Side-chain swaps in a minibinder against a DUF2241 domain-containing protein

The target is a DUF2241 domain-containing protein, possibly one domain of it, and the binder is an 87-residue miniprotein.

Target sequence: MKGEKDLHTLLRTMKPKHNIGDYVFCVIHDFTGINMDDIVLFFKEQEGTTIIIKKELADHLKLDYSFVSGWITLTVHSSLEAIGLTAAFSAALSEAGISCNVVAAFYHDHIFVPKEDTPKAIEVLNRFSA

Starting binder: GEPVHVDSAGDYDYYLAPRFVLDARGLRPVYAVAAQRRGSDREPWVFLFPAEGRDFDDTLRRVREQVEEAETVMELFAALAEIFSAQ

Co-folded model of the target and the binder:
Amino acid sequence: MKGEKDLHTLLRTMKPKHNIGDYVFCVIHDFTGINMDDIVLFFKEQEGTTIIIKKELADHLKLDYSFVSGWITLTVHSSLEAIGLTAAFSAALSEAGISCNVVAAFYHDHIFVPKEDTPKAIEVLNRFSA
Amino acid sequence: GEPVHVDSAGDYDYYLAPRFVLDARGLRPVYAVAAQRRGSDREPWVFLFPAEGRDFDDTLRRVREQVEEAETVMELFAALAEIFSAQ
């Protein structure tokens, strides 16, 4: 059962990193005036392009958002073979009553949870390596 | 999913990789275009778009064409947003 053994080992070695700040998801329709250094990522959807940025920047730019998130980065490298890692993280957070958005980006998985749930989310994720 | 090198332009190497997002709508396949500045410790800039209905090799070709035309990472990402807006 090589796949199960590899997943269990990956879960035990991952480390969540809480990125300082409050983050929001905003939809933009053009890129004028956007500074790349301020953006966590871009995600094209049918409604426009979603960007993830700090709350205070969104407020200064007068961009709309509906919720405020904490940003957690996982040190484990995400891949299609590691889709089980994403499922395990989301199931554990859901069992603890924590909603999440997960983005398997280029080198790391990024997890966004409600701002108020961020400390508990870190605790839940740290249990995988205990 | 191993990233595939798309092309180089200016100070950047560009990659395409299949990835996933998970949100209230469930687990959804996406493609990630990453812009990695050569010699930089900064993580790459990442642009995501839905993979559903998009062949990888065809997507690679289309992204490469835009890398060849764009002068900056921001111009590339804006062009990709236009090209993949029709879903």

The site includes two target strands, Leu41 to Glu45 and Asn101 to Ala104, which pair through their backbones with binder strands. Beside them lie the target's Phe31 and Met36 and a loop carrying Phe106, Tyr107 and His108. Each round makes one swap in the working design, the best binder so far, and is compared with it. All structures, and every gain, loss or lack of change described here, are computed rather than measured.

Round 1. Leu48→Lys is predicted to diminish binding sharply. Leu48, on the binder's fourth strand, forms backbone hydrogen bonds with target Phe42 and Lys44 and rests its side chain on target Phe43. With lysine, no reliable bound arrangement emerges. A charge is probably costly in this hydrophobic spot, where the paired strands would shield it from water.

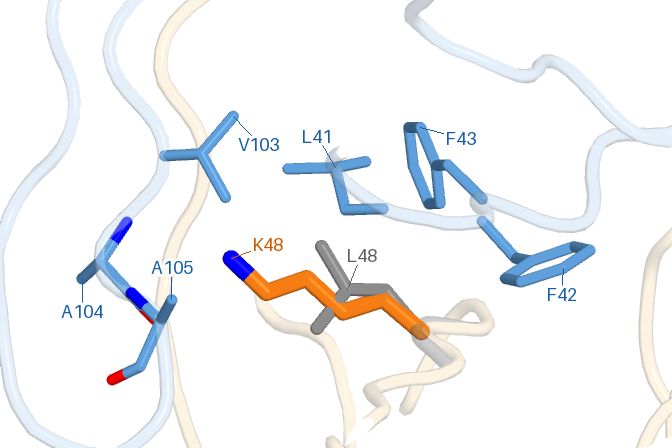
Leu48→Lys laid onto the earlier design's pose near target Phe42, Phe43 and Val103, with the old side chain gray, the new one orange and target residues blue. Dashes in these pictures mark polar contacts in a single prediction; the description keeps to bonds found in a majority of the models.

Round 2. Glu43→Asn scores below the working design. The glutamate, in a binder loop, hydrogen-bonds to target His108, whereas asparagine only grazes His108 and Tyr107. The shorter, neutral side chain seems unable to replace the carboxylate as a partner for the histidine.

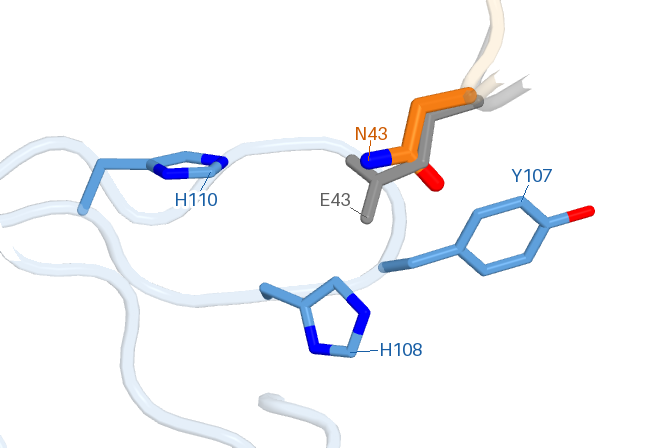
Glu43→Asn beside target Tyr107, His108 and His110.

Round 3. With Phe47→Gln, the modelled interface deteriorates severely. Phe47 lies on the binder's fourth strand, against target Phe42 and Lys44, and the glutamine variant has no dependable placement on the target. A flexible amide is likely a poor substitute for a ring that can cover both an aromatic neighbour and the hydrocarbon stem of a lysine.

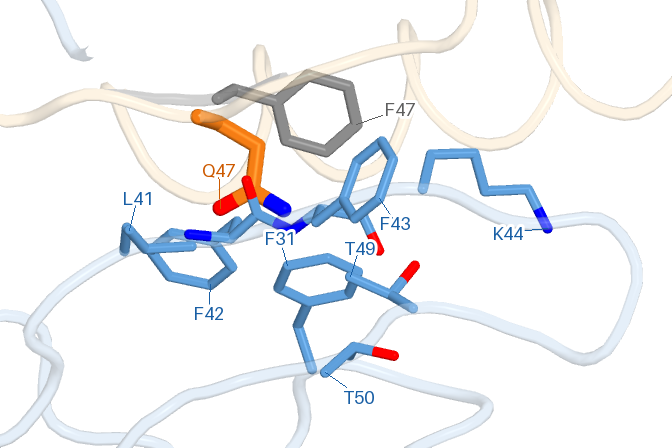
Phe47→Gln laid onto the earlier design's pose near target Phe42 and Lys44.

Round 4. Ala81→Tyr brings a large drop in predicted binding. The alanine's methyl group, on the binder's second helix, sits against target Phe31. Tyrosine leaves the position of the binder uncertain, which suggests that the helix approaches too closely here to admit a ring.

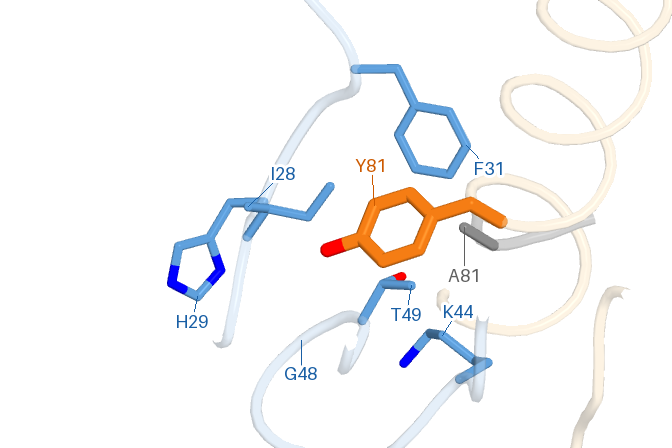
Ala81→Tyr near target His29, Phe31 and Lys44.

Round 5. Pro18→Ser leaves predicted binding essentially unchanged. The proline, in the binder's second strand, touches target Leu80, while serine makes no lasting contact. Binder Ala17 also loses touch with target Phe106. Both contacts appear dispensable, and the working design keeps its proline.

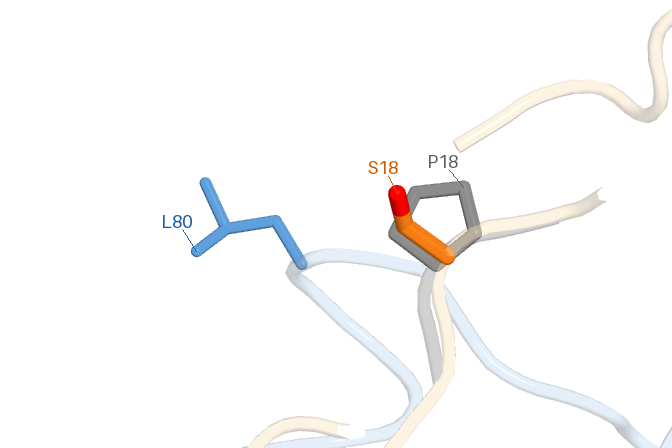
Pro18→Ser beside target Leu80.

Round 6. The modelled interface deteriorates with Leu22→Thr. Leu22, on the binder's second strand, lies against target Val102 and pairs with its backbone. Threonine keeps these interactions, meets target Thr86, and adds hydrogen bonds to target Ser90 and the Val102 backbone. Elsewhere, however, binder Arg25 loses its salt bridge to target Glu45, binder Glu43 its bond to target His108, and binder Ala17 its contact with target Phe106. The local gains apparently fail to offset these losses and the smaller hydrophobic surface.

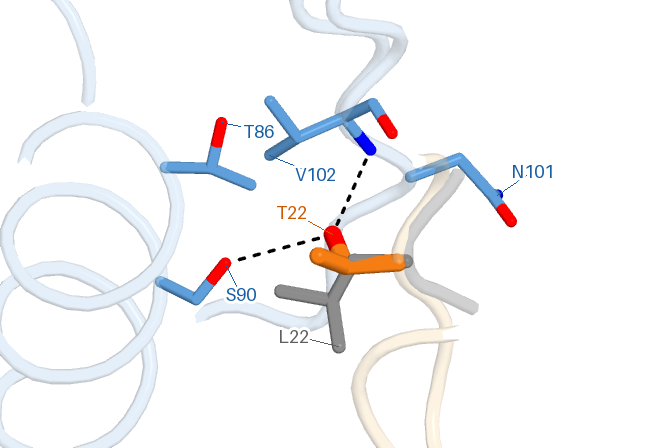
Leu22→Thr with target Thr86, Ser90 and Val102.

Round 7. Glu43→Lys is predicted to diminish binding. The hydrogen bond to target His108 disappears, and the lysine merely brushes target Trp71. Binder Ala17 and Met74 also part from target Phe106 and Phe42, respectively. Lysine has ample length but cannot accept a hydrogen bond, so reach alone seems insufficient at this loop position.

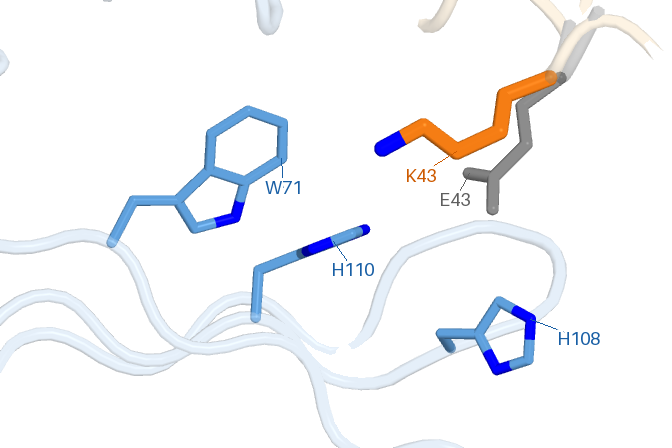
Glu43→Lys near target Trp71, His108 and His110.

Round 8. Leu48→Tyr scores far below the working design. Tyrosine preserves the strand pairing and the contact with target Phe43, and extends to target Leu41, Val103 and Ala105. At the same time, binder Leu22 no longer packs against target Val102, nor binder Arg28 against Phe43. The larger ring may crowd the space between the strands, so that touching more residues gives a poorer fit.

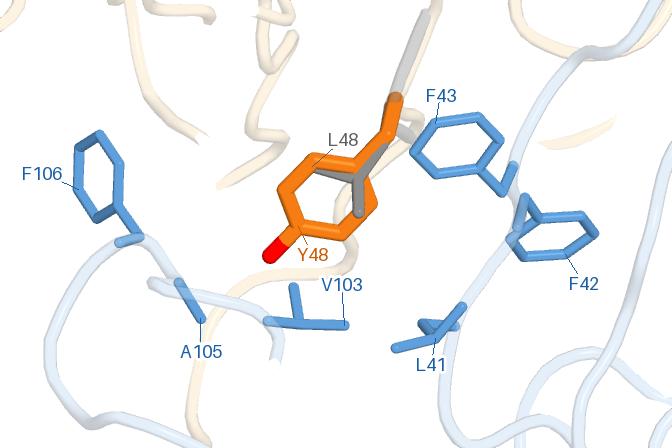
Leu48→Tyr among target Leu41, Phe43, Val103 and Ala105.

Round 9. Met74→Lys is predicted to boost binding. On the binder's second helix, methionine nestles among target Phe31, Ile34, Met36 and Phe42. Lysine gives up Phe42 but keeps the others, and hydrogen-bonds to the backbone of Phe31 and Ile34. Binder Phe77 gains contact with target Phe31, while binder Ala17 leaves target Phe106. Lysine probably suits this spot because its stem replaces much of the methionine's packing while its amino group satisfies backbone carbonyls. The working design now carries Lys74.

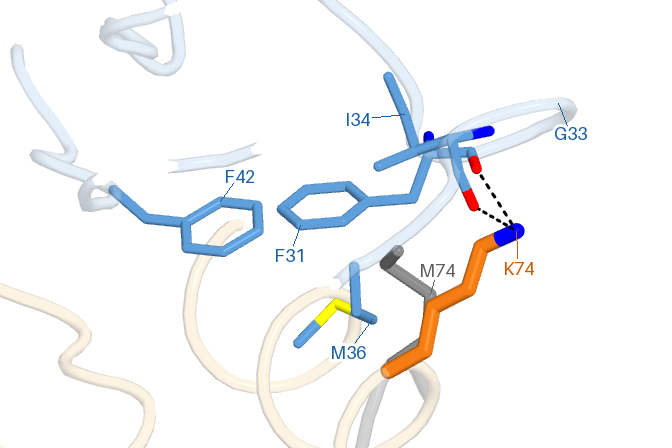
Met74→Lys with target Phe31, Ile34, Met36 and Phe42.

Round 10. Leu48→Tyr, made this time alongside Lys74, scores below the working design. The ring again adds target Leu41, Val103 and Ala105 to the leucine's contact with Phe43, and the backbone pairing holds. Nothing is lost elsewhere, so the contacts alone do not explain the decline, although crowding remains plausible.

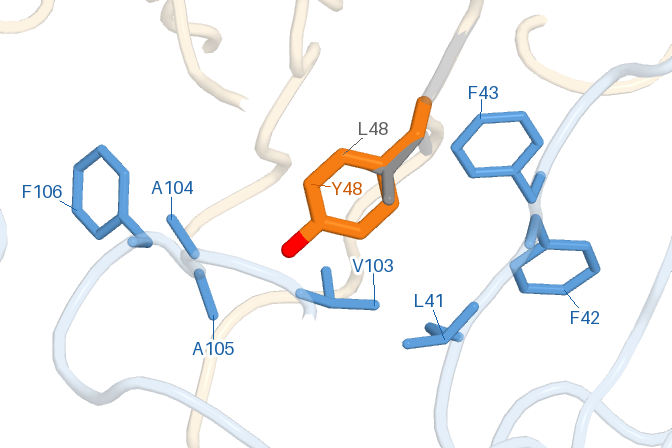
Leu48→Tyr near target Leu41, Phe43, Val103 and Ala105.

Round 11. Leu22→Phe scores about level with the working design, in which the leucine now lies against target Thr86 as well as Val102. Phenylalanine trades Thr86 for target Ser90 and Cys100, keeping both the packing and the backbone bond with Val102. Given the threonine result, this position seems to favor a sizeable hydrophobic group without demanding one shape. Leu22 stays.

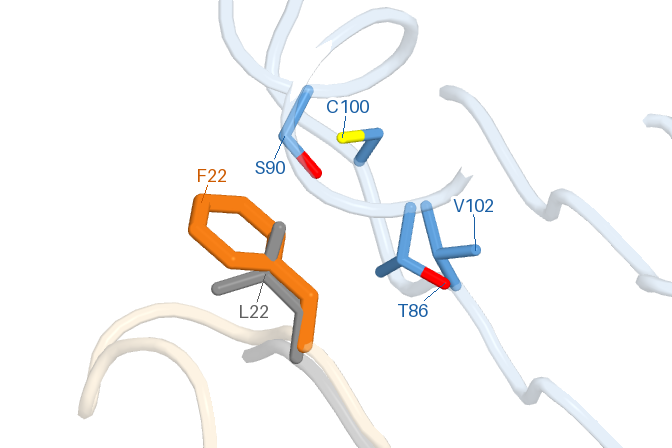
Leu22→Phe with target Thr86, Ser90, Cys100 and Val102.

Round 12. Predicted binding falls with Asp23→Leu. The aspartate, in the loop after the binder's second strand, makes only glancing contact with target Cys100 and Asn101, whereas leucine settles against Asn101. That added contact does not account for the result. Aspartate often stabilizes turns, and leucine may serve this loop less well.

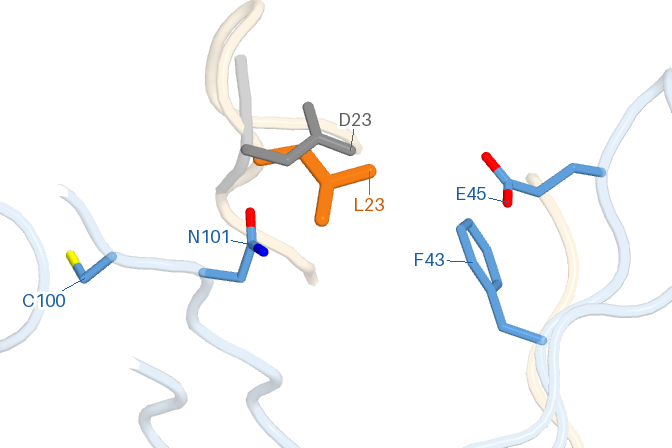
Asp23→Leu near target Glu45, Cys100 and Asn101.

Round 13. With Phe84→Leu, the modelled interface improves. The phenylalanine, near the end of the binder's second helix, scarcely reaches target Lys44, but leucine packs against it. Binder Ala81 now meets Lys44 too, and binder Ala17 returns to target Phe106. The smaller side chain may let the helix settle closer to the lysine's stem. Leu84 joins Lys74 in the working design.

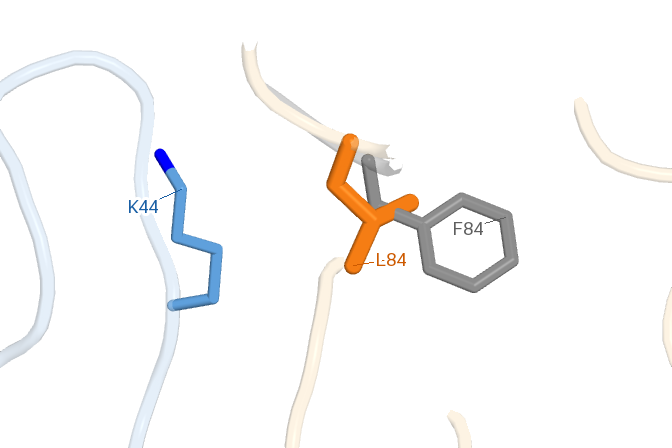
Phe84→Leu beside target Lys44.

Round 14. Glu43→Leu is predicted to diminish binding greatly. Leucine only skims target Tyr107 and His108, and cannot form the glutamate's hydrogen bond to the histidine. The neutral amide, the positive charge and the hydrophobic group tried here all lose that bond and all score lower, which points to a specific role for the carboxylate.

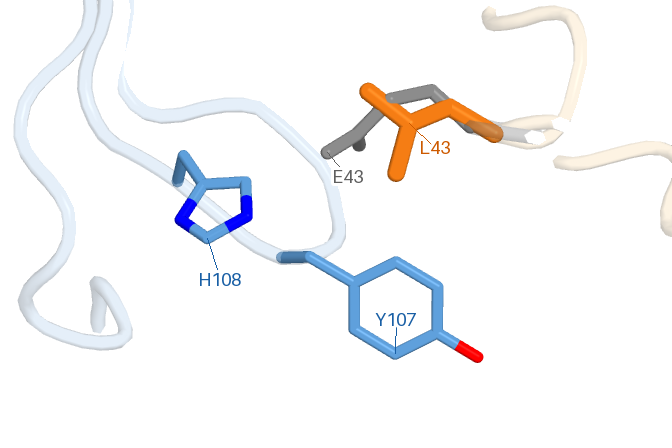
Glu43→Leu beside target Tyr107 and His108.

Round 15. Ala81→Leu scores far below the working design. The alanine now fits against both target Phe31 and Lys44, and with leucine in its place no trustworthy complex is obtained. Since an aliphatic side chain fares as poorly as the earlier tyrosine, size is the likely constraint.

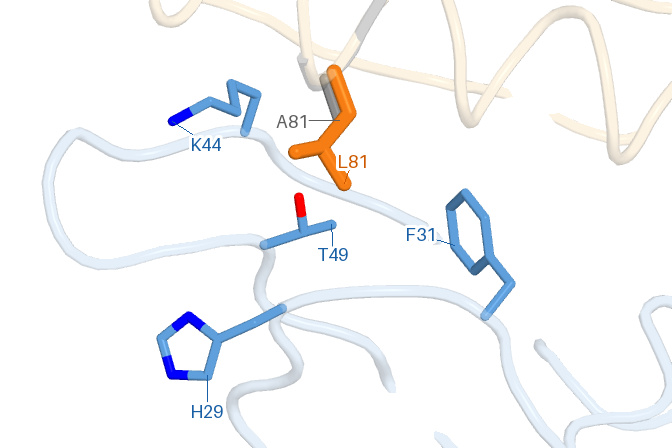
Ala81→Leu near target Phe31, Lys44 and Thr49.

Round 16. The modelled interface deteriorates when Leu48→Tyr is added to Lys74 and Leu84. Tyrosine once more keeps the strand pairing and spreads from target Phe43 to Leu41, Val103 and Ala105. Binder Ala17 loses target Phe106, but that also happens with neutral and favorable swaps and is unlikely to be the cause. The consistent result across backgrounds suggests that leucine simply fits this space better.

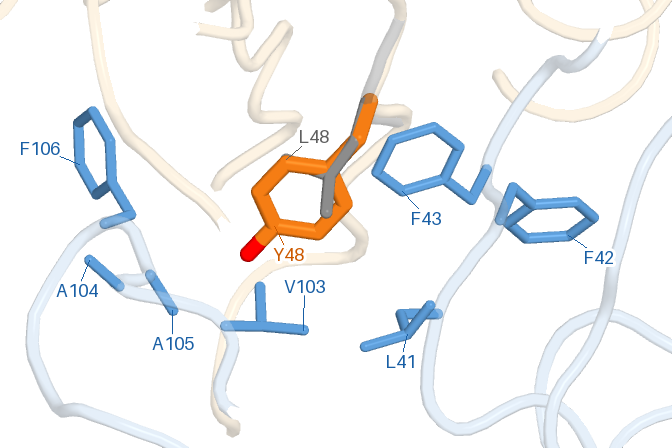
Leu48→Tyr with target Leu41, Phe43, Val103 and Ala105.

Round 17. Pro44→Phe causes a steep fall in predicted binding. The proline, in the loop before the binder's fourth strand, lies against target Phe106 and Tyr107, and phenylalanine retains only Tyr107. Binder Gln36 gains a hydrogen bond to Tyr107, but binder Val21 separates from target Phe43. Proline's compact ring probably both fits the aromatic pair and holds the loop in shape.

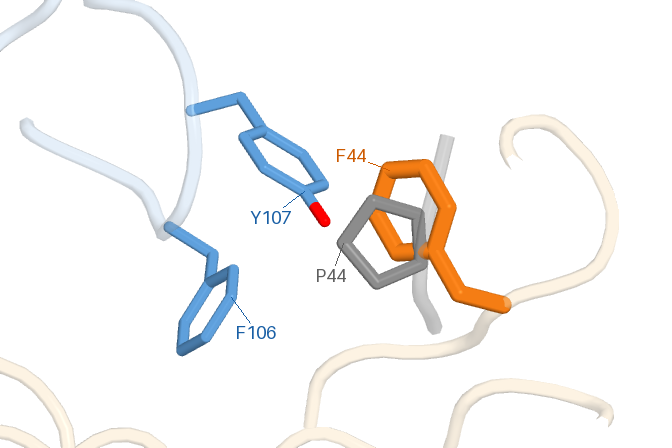
Pro44→Phe beside target Phe106 and Tyr107.

Round 18. Glu68→Arg has no appreciable effect on predicted binding. Neither residue, on the binder's first helix, makes sustained contact with the target, which probably explains why reversing the charge matters so little. The working design keeps Glu68.

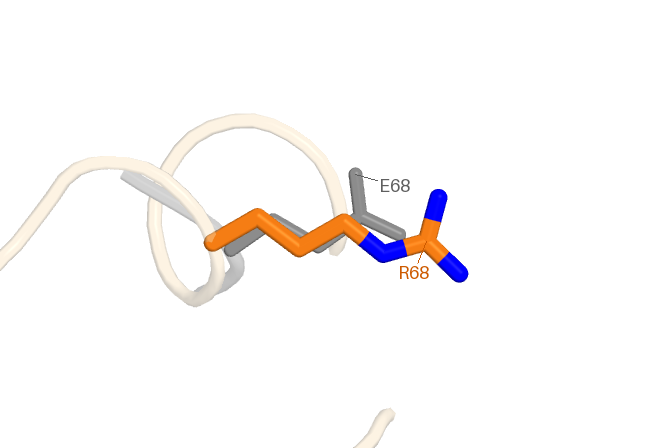
Glu68→Arg, with no target residue close enough to be drawn.

The best design overall carries Met74→Lys and Phe84→Leu. It scores above the starting binder, and its interface is predicted with confidence.

Final binder: GEPVHVDSAGDYDYYLAPRFVLDARGLRPVYAVAAQRRGSDREPWVFLFPAEGRDFDDTLRRVREQVEEAETVKELFAALAEILSAQ

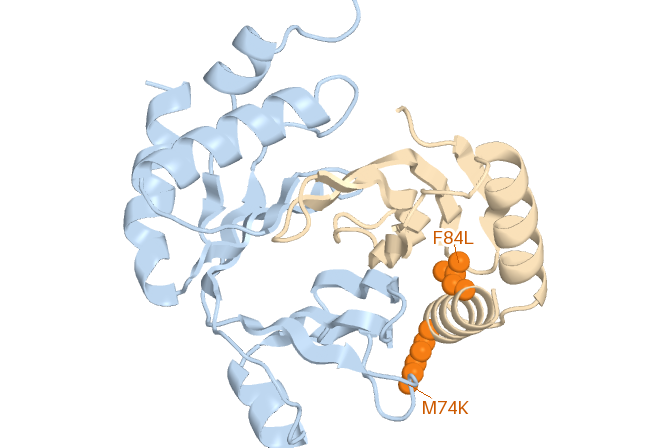
The whole final complex, with the target pale blue, the binder pale orange and the side chains that differ from the start shown as orange spheres.

For this target, the predictions favor a binder that pairs with both strands of the site: binder Val46 and Leu48 with target Phe42 and Lys44, and binder Phe20 and Leu22 with target Ala104 and Val102. The side chains tested along these pairings do best when hydrophobic and suitably sized. That means phenylalanine at binder position 47, leucine at 48, and leucine or phenylalanine at 22.

On the binder's second helix, the predictions favor lysine at 74 to reach the backbone of target Phe31 and Ile34, a small alanine at 81 against target Phe31, and leucine at 84 against target Lys44. In the binder's loop, they favor glutamate at 43 for target His108 and proline at 44 for target Phe106 and Tyr107. Salt bridges from binder Arg25 and Arg28 to target Glu45, and from binder Arg42 to target Asp37, complete the modelled interface, though no swap tests them directly.

The changes to avoid, by these predictions, are bulk at binder position 81, lysine or tyrosine at 48, polar replacements at 22 and 47, leucine at 23, and loss of Glu43 or Pro44. Positions 18 and 68 tolerate the swaps tried. Added contacts alone are a poor guide, since several swaps touch more of the target and still score lower.